# Mutations in a minibinder against a Maritimibacter polyketide cyclase

The target is a Maritimibacter protein annotated as "polyketide cyclase / dehydrase and lipid transport".

Target sequence: MKQVSITRDIAARPKAVWRVLTDPDSLTRDTGITRFNGALADGQRIILQAEVSEERTFNLVVTEFDAPRRMVWSSGVGRVFRSERVFTLTPQGDGTRFEMTERFSGLLLPFIWRTMPDLNPSFEQFAQAIAAQAEGASAPA

Starting binder sequence: DDDDDIIKFLKKIFKAFKKGKIKEAIKALEEFLKNYSKEDDDDELVEGIKELLKELKEDKADKEDAIWIFQSIIEFLLS

Folding the sequences together gives this model.
């Protein structure tokens, strides 16, 4: 198994972060996701495109959806190659600890991993965009 | 040389997938694996490709995922 992860403290409450994280317009605003279709609900399919691989369409299933705390986007081909993106929001004082982890597994992982781009910059971009939007939406009255 | 032939064959299978000729690509891959596995014991890569073939024959694999996986394997072999 290989993984890439980012953790960021966000100055907004978990519900505010969750609203941004589950809103298609917010998910495509400066996040590195360029197109998003589908429903964010347990068992539902989503289809997206991303800057890191513009020619590829990602077909995912929401395999966990526990608002406002956790969701998982999953894809893969049996035990050949699998990918899971795990979002976790943990209350931290008046704010939120945001964690996003991509986990890879499967029989072909050793070969595929060597050709994959470095995902850390795209993870940083995503976390920054979510944080900025959530913090902006929670501005004082 | 054997890696070059493998790469050329995988590229042909990849093109068949992109043209939507999935059944033809599956048949060609089956034939390739029978000949390849008899002569070369690269168990990990061959096993993964055989498992992918199984998923395709059971109509369980998304076409875009299969295309991406083959493309990644070709890139690995070229590196």
């Amino acid at each position: 198994m290989k993984q890439v992860s980012i953790t960021r403290d966000i100055a907004a409450r978990p519900k505010a972060v969750w609203r941004v994280l589950t809103d298609p317009d917010s998910l495509t605003r400066d996040t590195g996701i360029t197109r998003f279709n589908g429903a964010l609900a347990d068992g539902q399919r989503i289809i997206l495109q991303a800057e890191v691989s513009e020619e590829r369409t990602f077909n995912l299933v929401v395999t966990e959806f526990d608002a406002p705390r956790r969701m998982v986007w999953s894809s893969g081909v049996g035990r050949v190659f699998r990918s899971e993106r795990v979002f976790t929001l943990t209350p931290q004082g008046d704010g939120t600890r945001f964690e996003m982890t991509e986990r890879f597994s499967g029989l072909l992982l050793p070969f595929i991993w060597r050709t994959m781009p470095d995902l850390n910059p795209s993870f940083e971009q995503f976390a920054q965009a979510i944080a900025a939007q959530a913090e902006g939406a929670s501005a004082p009255a | 040389d054997d890696d070059d032939d493998i790469i050329k064959f995988l590229k042909k299978i990849f093109k068949a997938f992109k043209k939507g000729k999935i059944k033809e690509a599956i048949k060609a891959l089956e034939e390739f694996l029978k000949n390849y596995s008899k002569e070369d014991d690269d168990d990990e890569l061959v096993e993964g490709i055989k498992e992918l073939l199984k998923e395709l024959k059971e109509d369980k694999a998304d076409k875009e995922d299969a295309i991406w996986i083959f493309q990644s394997i070709i890139e690995f072999l070229l590196s």

Every structure and outcome described here is a computed prediction, and none rests on measurement.

## Trial 1: Leu52 to Gln

If binder Leu52 becomes Gln, the parent sequence (the best design so far, here the starting one) is predicted to remain by far the better binder. Both side chains reach from helix 3 to target Val80, but Gln sets a polar amide against that hydrophobic residue, probably a poor match. Binder Ala61 and Ile69 also lose target Val77, and a new hydrogen bond from binder Glu55 to the backbone of target Arg79 does not compensate.

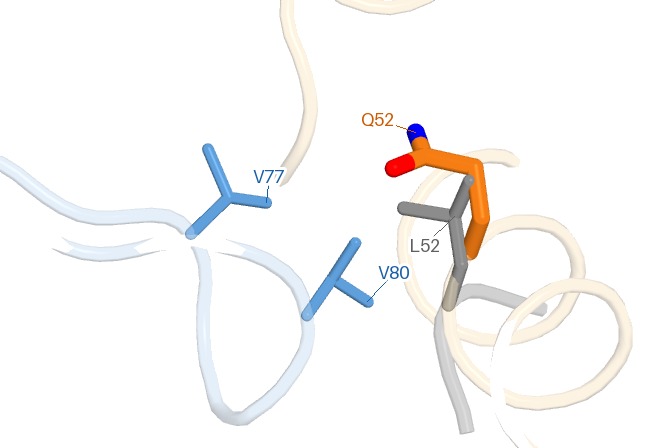
Leu52 to Gln beside target Val77 and Val80, with the old side chain in gray, the new one in orange and target residues in blue. The close-ups each come from a single predicted structure, whose polar contacts are dashed; a bond that most other predictions lack is treated as absent in the text.

## Trial 2: Leu52 to Phe

The Leu52 to Phe variant has higher predicted affinity than the parent sequence. Phe keeps the contact with target Val80, and binder Glu64 now rests against target Thr57. Taken with the Gln result, this suggests that the site favors a nonpolar side chain and has room for a broad ring. Phe52 is carried forward.

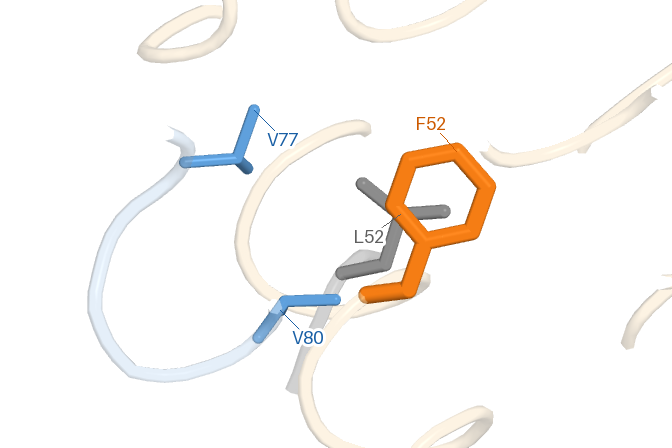
Leu52 to Phe, shown with target Val77 and Val80.

## Trial 3: Leu45 to Ala

Mutating binder Leu45 to Ala is expected to weaken the complex greatly. This helix 3 position still touches target Phe111, but a methyl group covers much less of an aromatic ring than Leu does, which likely explains the cost. Binder Glu47 also loses contact with target Leu107.

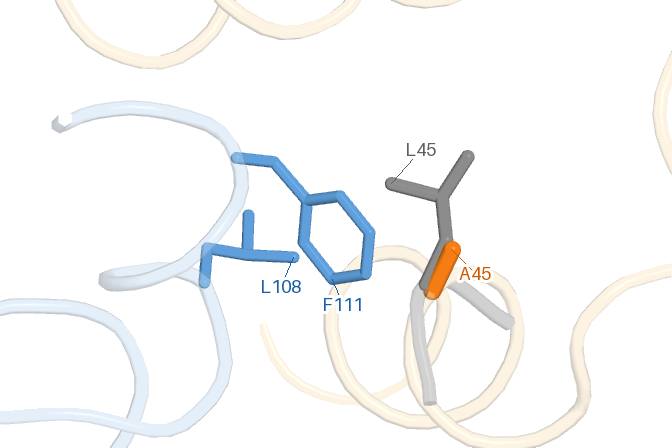
Leu45 to Ala near target Leu108 and Phe111.

## Trial 4: Glu75 to Phe

With binder Glu75 changed to Phe, the variant is predicted to roughly match the parent sequence. Either residue leans from helix 4 onto target Thr115, so this contact seems to need no negative charge and to gain little from a ring. Glu75 stays.

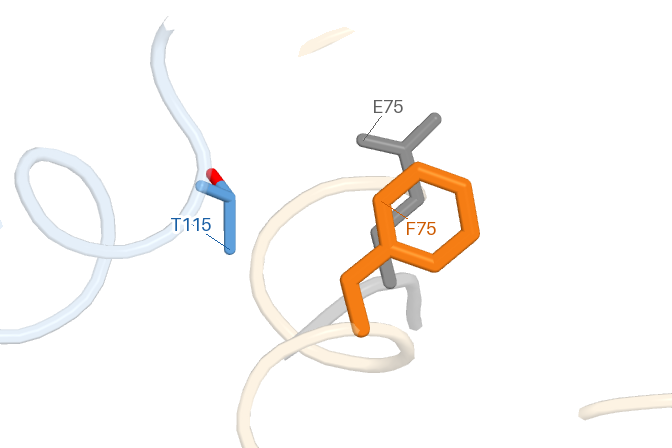
Glu75 to Phe next to target Thr115.

## Trial 5: Glu51 to Ile and Trp68 to Glu

The variant combining Glu51 to Ile with Trp68 to Glu has far lower predicted affinity, and no reliable binding arrangement emerges for it. In the parent sequence, Glu51 forms a salt bridge with target Arg79 and lies against target Val80 and Leu107, while Trp68 nestles among target Arg56, Phe81, Ile112 and Met116. One mutation removes a charge pair and the other brings a charge to a mostly hydrophobic patch. Either could be responsible.

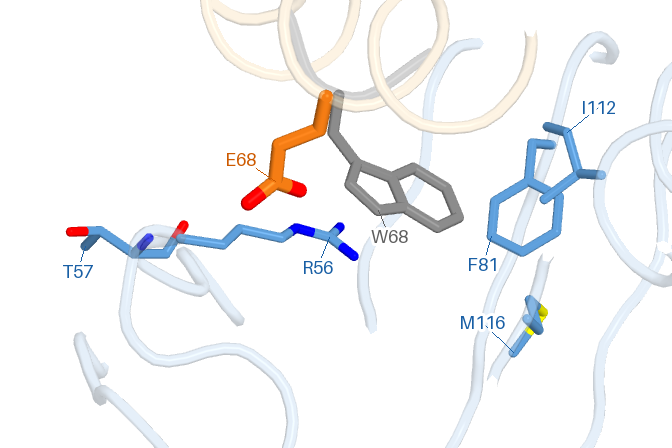
Trp68 to Glu, with the variant laid onto the earlier design's pose, among target Arg56, Thr57, Phe81, Ile112 and Met116.

## Trial 6: Gly48 to Ala and Phe76 to Gln

Together, Gly48 to Ala and Phe76 to Gln are expected to weaken the complex severely. Binder Gly48 only grazes target Val80, Leu107 and Leu108, whereas Ala presses on the leucines. Binder Phe76 lies against target Phe111 and Arg114; Gln keeps Phe111 and hydrogen-bonds to its backbone, but loses Arg114. Crowding at 48 and loss of the ring at 76 are both plausible causes.

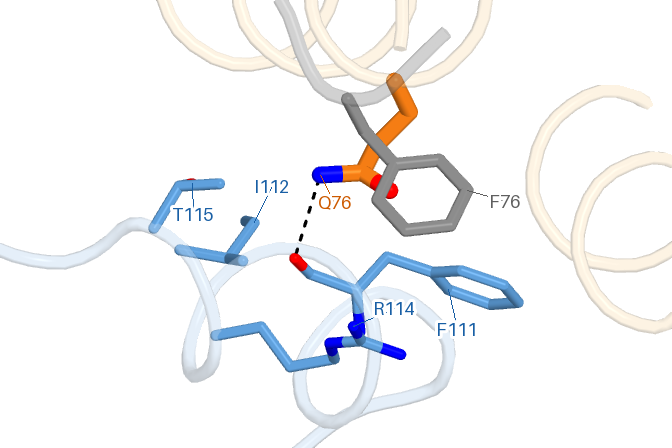
Phe76 to Gln with target Phe111, Ile112, Arg114 and Thr115.

## Trial 7: Asp62 to Trp and Trp68 to Tyr

If Asp62 becomes Trp and Trp68 becomes Tyr, the variant is predicted to bind about as well as the parent sequence. In the binder's loop, Trp62 gives up a hydrogen bond to target Asn59 but lies against that residue and target Arg45. Tyr68 retains target Arg56, Phe81 and Ile112 while losing Met116. Binder Glu64 gains a hydrogen bond to target Asn59, and binder Asp65 loses its salt bridge with target Arg56. Gains and losses may balance, and neither mutation is kept.

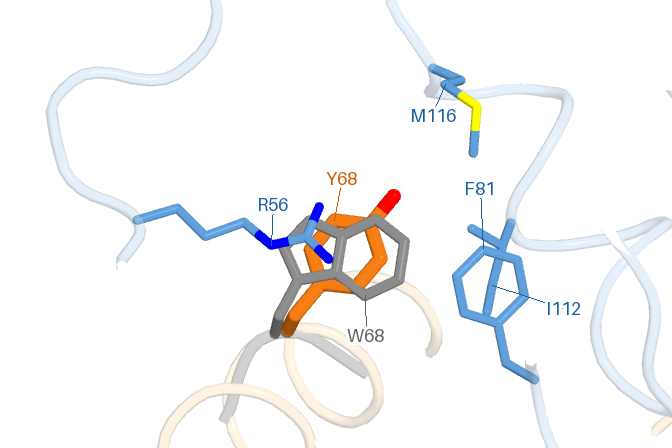
Trp68 to Tyr among target Arg56, Phe81, Ile112 and Met116.

## Trial 8: Glu47 to Leu and Asp62 to Tyr

The variant with Glu47 to Leu and Asp62 to Tyr has predicted affinity similar to that of the parent sequence. Binder Leu47 only brushes target Leu107, which Glu contacted more fully. Binder Tyr62 still touches target Asn59 but makes its hydrogen bond to target Arg45 instead, and the salt bridge from binder Asp65 to target Arg56 again disappears. These polar contacts appear replaceable. The parent sequence stands.

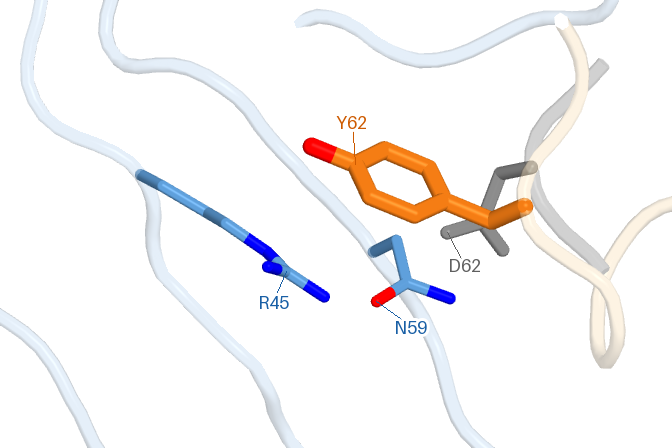
Asp62 to Tyr beside target Arg45 and Asn59.

## Trial 9: Gly48 to Phe

Mutating binder Gly48 to Phe is expected to weaken the complex drastically, and the variant cannot be placed on the target with confidence. Gly lets helix 3 pass close to target Val80, Leu107 and Leu108. A ring would suit those residues chemically, so the likely problem is space. That reading also fits the earlier variant containing Ala48.

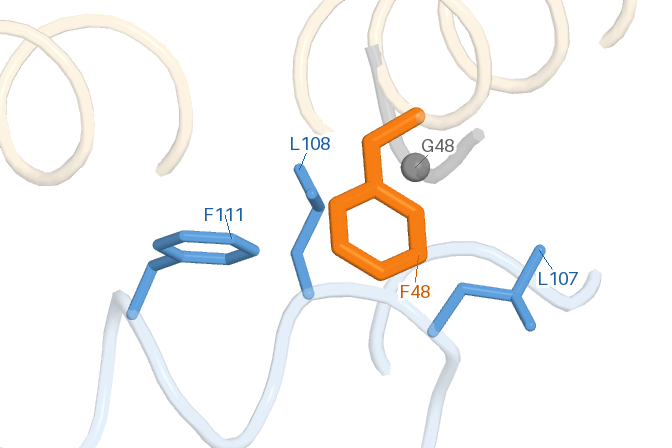
Gly48 to Phe with target Leu107, Leu108 and Phe111.

## Trial 10: Ile73 to Tyr

If binder Ile73 becomes Tyr, the parent sequence is predicted to be much the better binder. Ile reaches from helix 4 to target Leu108, whereas Tyr makes no consistent contact with the target, and binder Glu47 slips off target Leu107. The longer, hydroxyl-tipped ring probably fits poorly where a compact aliphatic group sat.

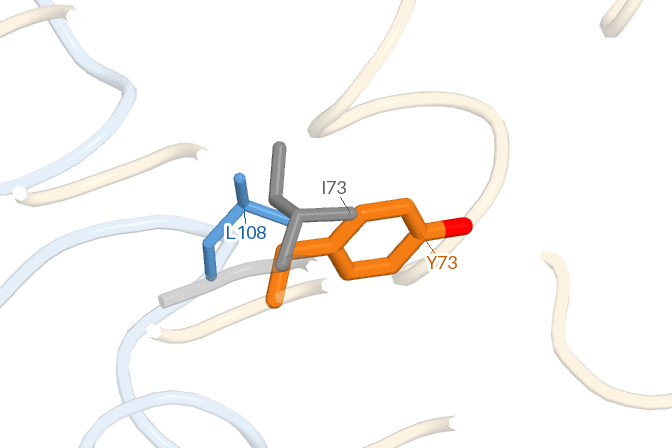
Ile73 to Tyr near target Leu108.

## Trial 11: Asp59 to Gly and Trp68 to Phe

The variant pairing Asp59 to Gly with Trp68 to Phe has higher predicted affinity than the parent sequence. Binder loop position 59 has no lasting target contact in either form. Phe68 keeps target Arg56, Phe81 and Ile112 and releases Met116. Nearby, binder Phe52 gains target Val77, binder Ile69 trades target Val80 for Ile112, and binder Ile73 leaves target Leu108.

The smaller ring may let the helices settle differently, or Gly may ease the loop's turn; the trial cannot separate these effects. Both mutations are carried forward.

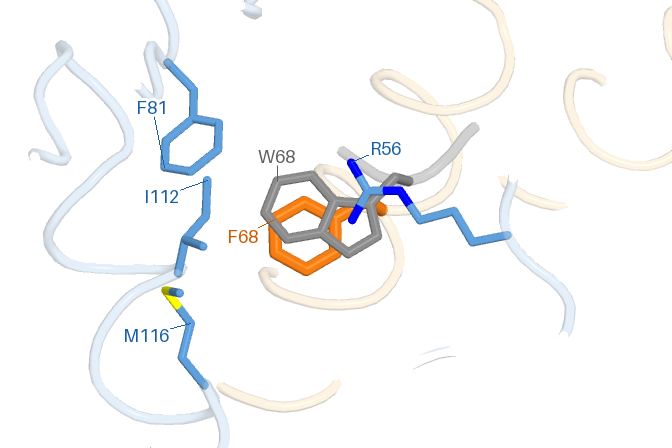
Trp68 to Phe among target Arg56, Phe81, Ile112 and Met116.

## Trial 12: Asp2 to Ile and Glu64 to Ser

Asp2 to Ile together with Glu64 to Ser is expected to leave the strength of the complex essentially unchanged. Binder position 2, in helix 1, does not engage the target with either residue. In helix 4, Glu64 only skims target Arg56, Thr57 and Asn59, while Ser hydrogen-bonds to the Thr57 backbone. Such a bond may be worth little if it merely replaces one to water. Neither mutation is retained.

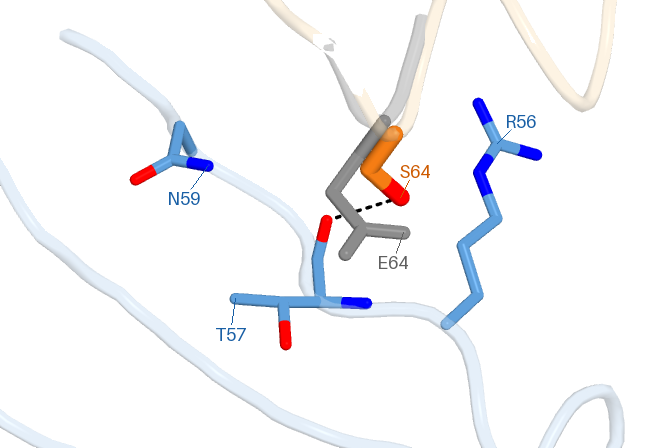
Glu64 to Ser beside target Arg56, Thr57 and Asn59.

## Trial 13: Ile13 to Val and Ile49 to Met

If Ile13 becomes Val and Ile49 becomes Met, the parent sequence is predicted to remain the better binder. Binder position 13 makes no regular target contact, position 49 just grazes target Leu108 before and after, and binder Ile73 regains Leu108. These contacts do not explain the decline, which might arise in the binder's own packing.

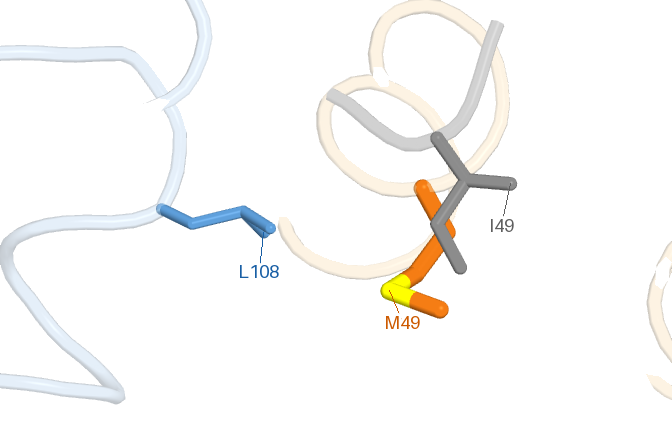
Ile49 to Met near target Leu108.

## Trial 14: Phe68 to Val and Ser72 to Val

The variant with Phe68 to Val and Ser72 to Val has far lower predicted affinity and no dependable modelled position on the target. In the parent sequence, Phe68 contacts target Arg56, Phe81 and Ile112, and Ser72, a helical turn away, also meets Ile112. Val may be too short at 68 and too bulky at 72, and its branched side chain is a weak helix former. The blame cannot be divided.

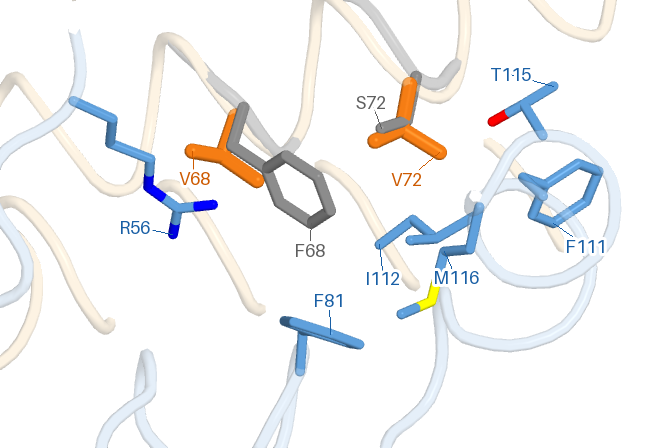
Phe68 to Val and Ser72 to Val, laid onto the earlier design's pose, with target Arg56, Phe81, Phe111, Ile112, Thr115 and Met116.

## Trial 15: Ser79 to Gln

Mutating binder Ser79 to Gln is expected to make little difference to the complex. Ser, the last residue of the chain, has no stable target contact, and the longer Gln just reaches target Arg114 and Thr115. A glancing touch from a chain end probably adds little, and Ser79 stays.

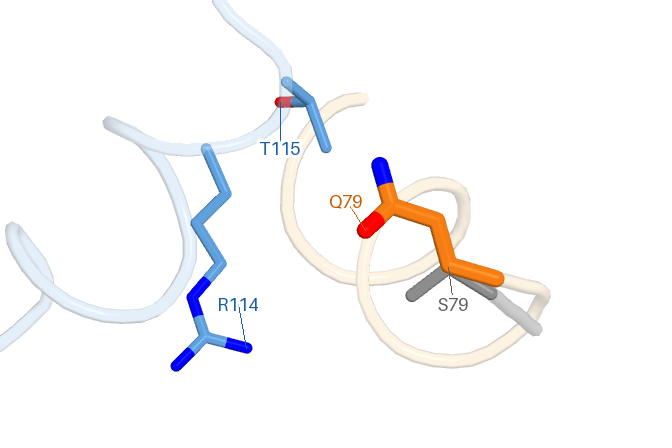
Ser79 to Gln near target Arg114 and Thr115.

## Trial 16: Leu45 to Lys and Phe76 to Tyr

If Leu45 becomes Lys and Phe76 becomes Tyr, the parent sequence is predicted to outperform the variant by a wide margin. Both new residues still touch target Phe111, but Tyr76 loses target Arg114 and binder Glu44 loses Phe111. Binder Phe52 leaves target Val77, while binder Ile69 shifts from target Ile112 to Val80 and binder Ile73 regains target Leu108. Both mutations add polarity around the Phe111 ring, a plausible cost, though neither is tested alone.

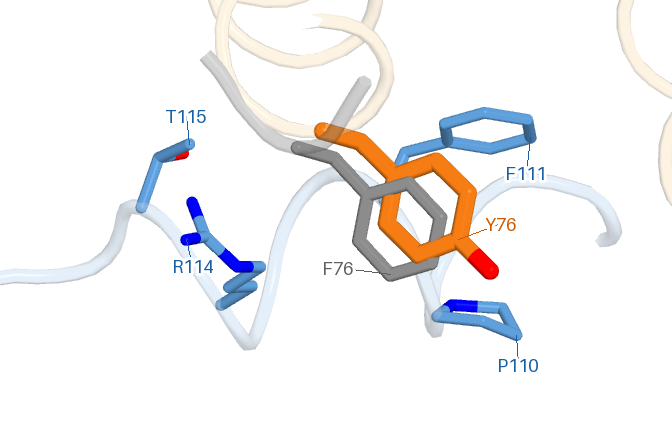
Phe76 to Tyr with target Pro110, Phe111, Arg114 and Thr115.

## Trial 17: Ile7 to Ala

The Ile7 to Ala variant has lower predicted affinity than the parent sequence. Neither residue reaches the target from helix 1, yet binder Phe52 loses target Val77, and binder Ile69 and Ile73 pick up target Val80 and Leu108, respectively. The effect seems indirect: Ile7 may help hold the binding helices in place.

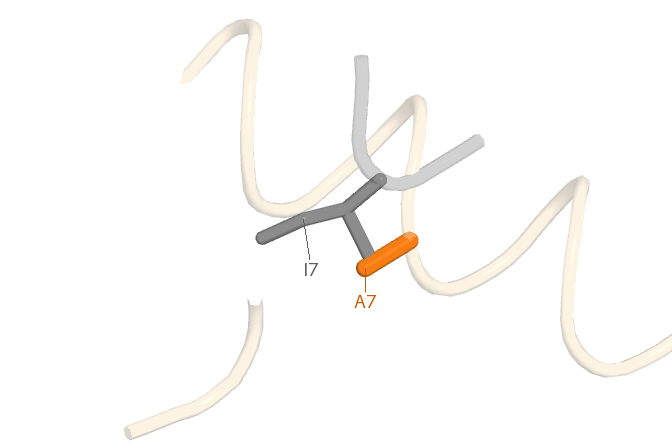
Ile7 to Ala, with no target residue close enough to be drawn.

## Trial 18: Glu64 to Asp and Glu75 to Lys

Glu64 to Asp combined with Glu75 to Lys is expected to weaken the complex. Binder Asp64 grazes only target Thr57, and Lys75 keeps the contact with target Thr115. Binder Asp62 loses its hydrogen bond to target Asn59, binder Asp65 its salt bridge with target Arg56, and binder Ile69 its contact with target Phe81. Asp may unsettle this end of helix 4, or Lys may be unwelcome near target Arg114. The salt bridge alone is an unlikely explanation, since earlier variants lost it at no net cost.

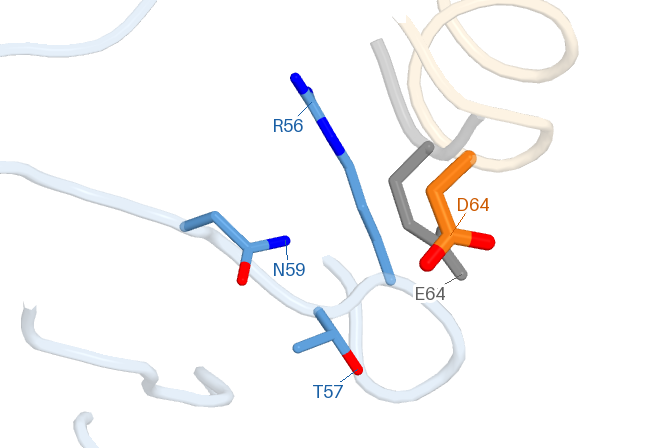
Glu64 to Asp beside target Arg56, Thr57 and Asn59.

## Trial 19: Asp62 to Ser and Glu64 to Ser

With binder Asp62 and Glu64 both changed to Ser, the variant is predicted to bind on a par with the parent sequence. Ser62 loses the hydrogen bond to target Asn59, while Ser64 settles against target Thr57 and bonds to its backbone. Binder Glu47 gains a salt bridge with target Arg79, and binder Ile69 loses target Phe81 and Ile112. The exchanges appear to cancel, and neither mutation is kept.

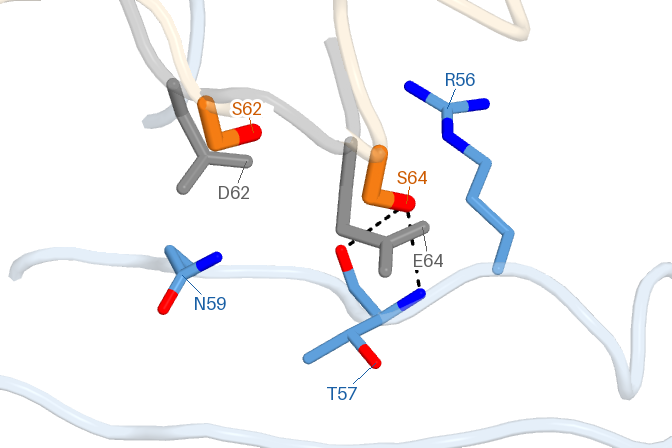
Glu64 to Ser and Asp62 to Ser with target Arg56, Thr57 and Asn59.

## The resulting design

The best design overall carries Leu52 to Phe, Asp59 to Gly and Trp68 to Phe. It is predicted to bind far better than the starting design, with a confidently modelled interface.

Final binder sequence: DDDDDIIKFLKKIFKAFKKGKIKEAIKALEEFLKNYSKEDDDDELVEGIKEFLKELKEGKADKEDAIFIFQSIIEFLLS

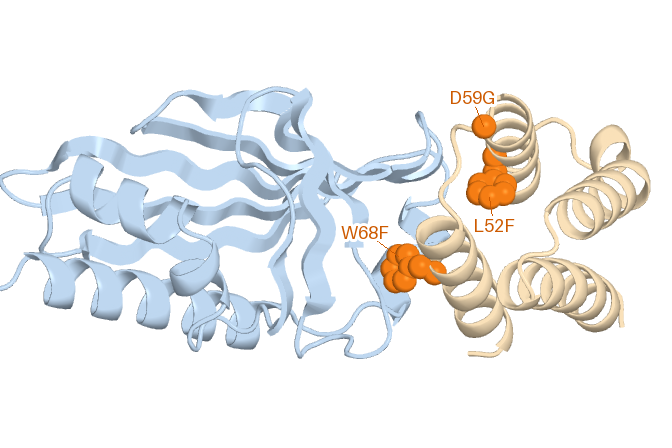
The whole final complex, with the target in pale blue, the binder in pale orange and the side chains that differ from the start as orange spheres.

## What this target wants from a binder

The predictions favor hydrophobic side chains of the proper size on binder helices 3 and 4. Phe52 covers target Val77 and Val80, and Leu45 and Phe76 meet target Phe111. Position 68 appears to suit an aromatic ring against target Arg56, Phe81 and Ile112, with Phe in the best design, where it arrives alongside Gly59. Binder Ile69 and Ser72 complete the packing on target Ile112. Gly is favored at 48 and Ile at 73.

Among the polar contacts, the salt bridge from binder Glu51 to target Arg79 is prudent to keep, though it is never tested alone. Binder positions 47, 62, 64, 75 and 79 accept some substitutions with no predicted gain.

The predictions argue against a polar residue at 52, a small one at 45, and bulk at 48 or 73. Evidence from paired mutations also discourages polar groups at 45 and 76 and loss of the ring at 68. Hydrophobic residues away from the target, such as binder Ile7, are best left intact.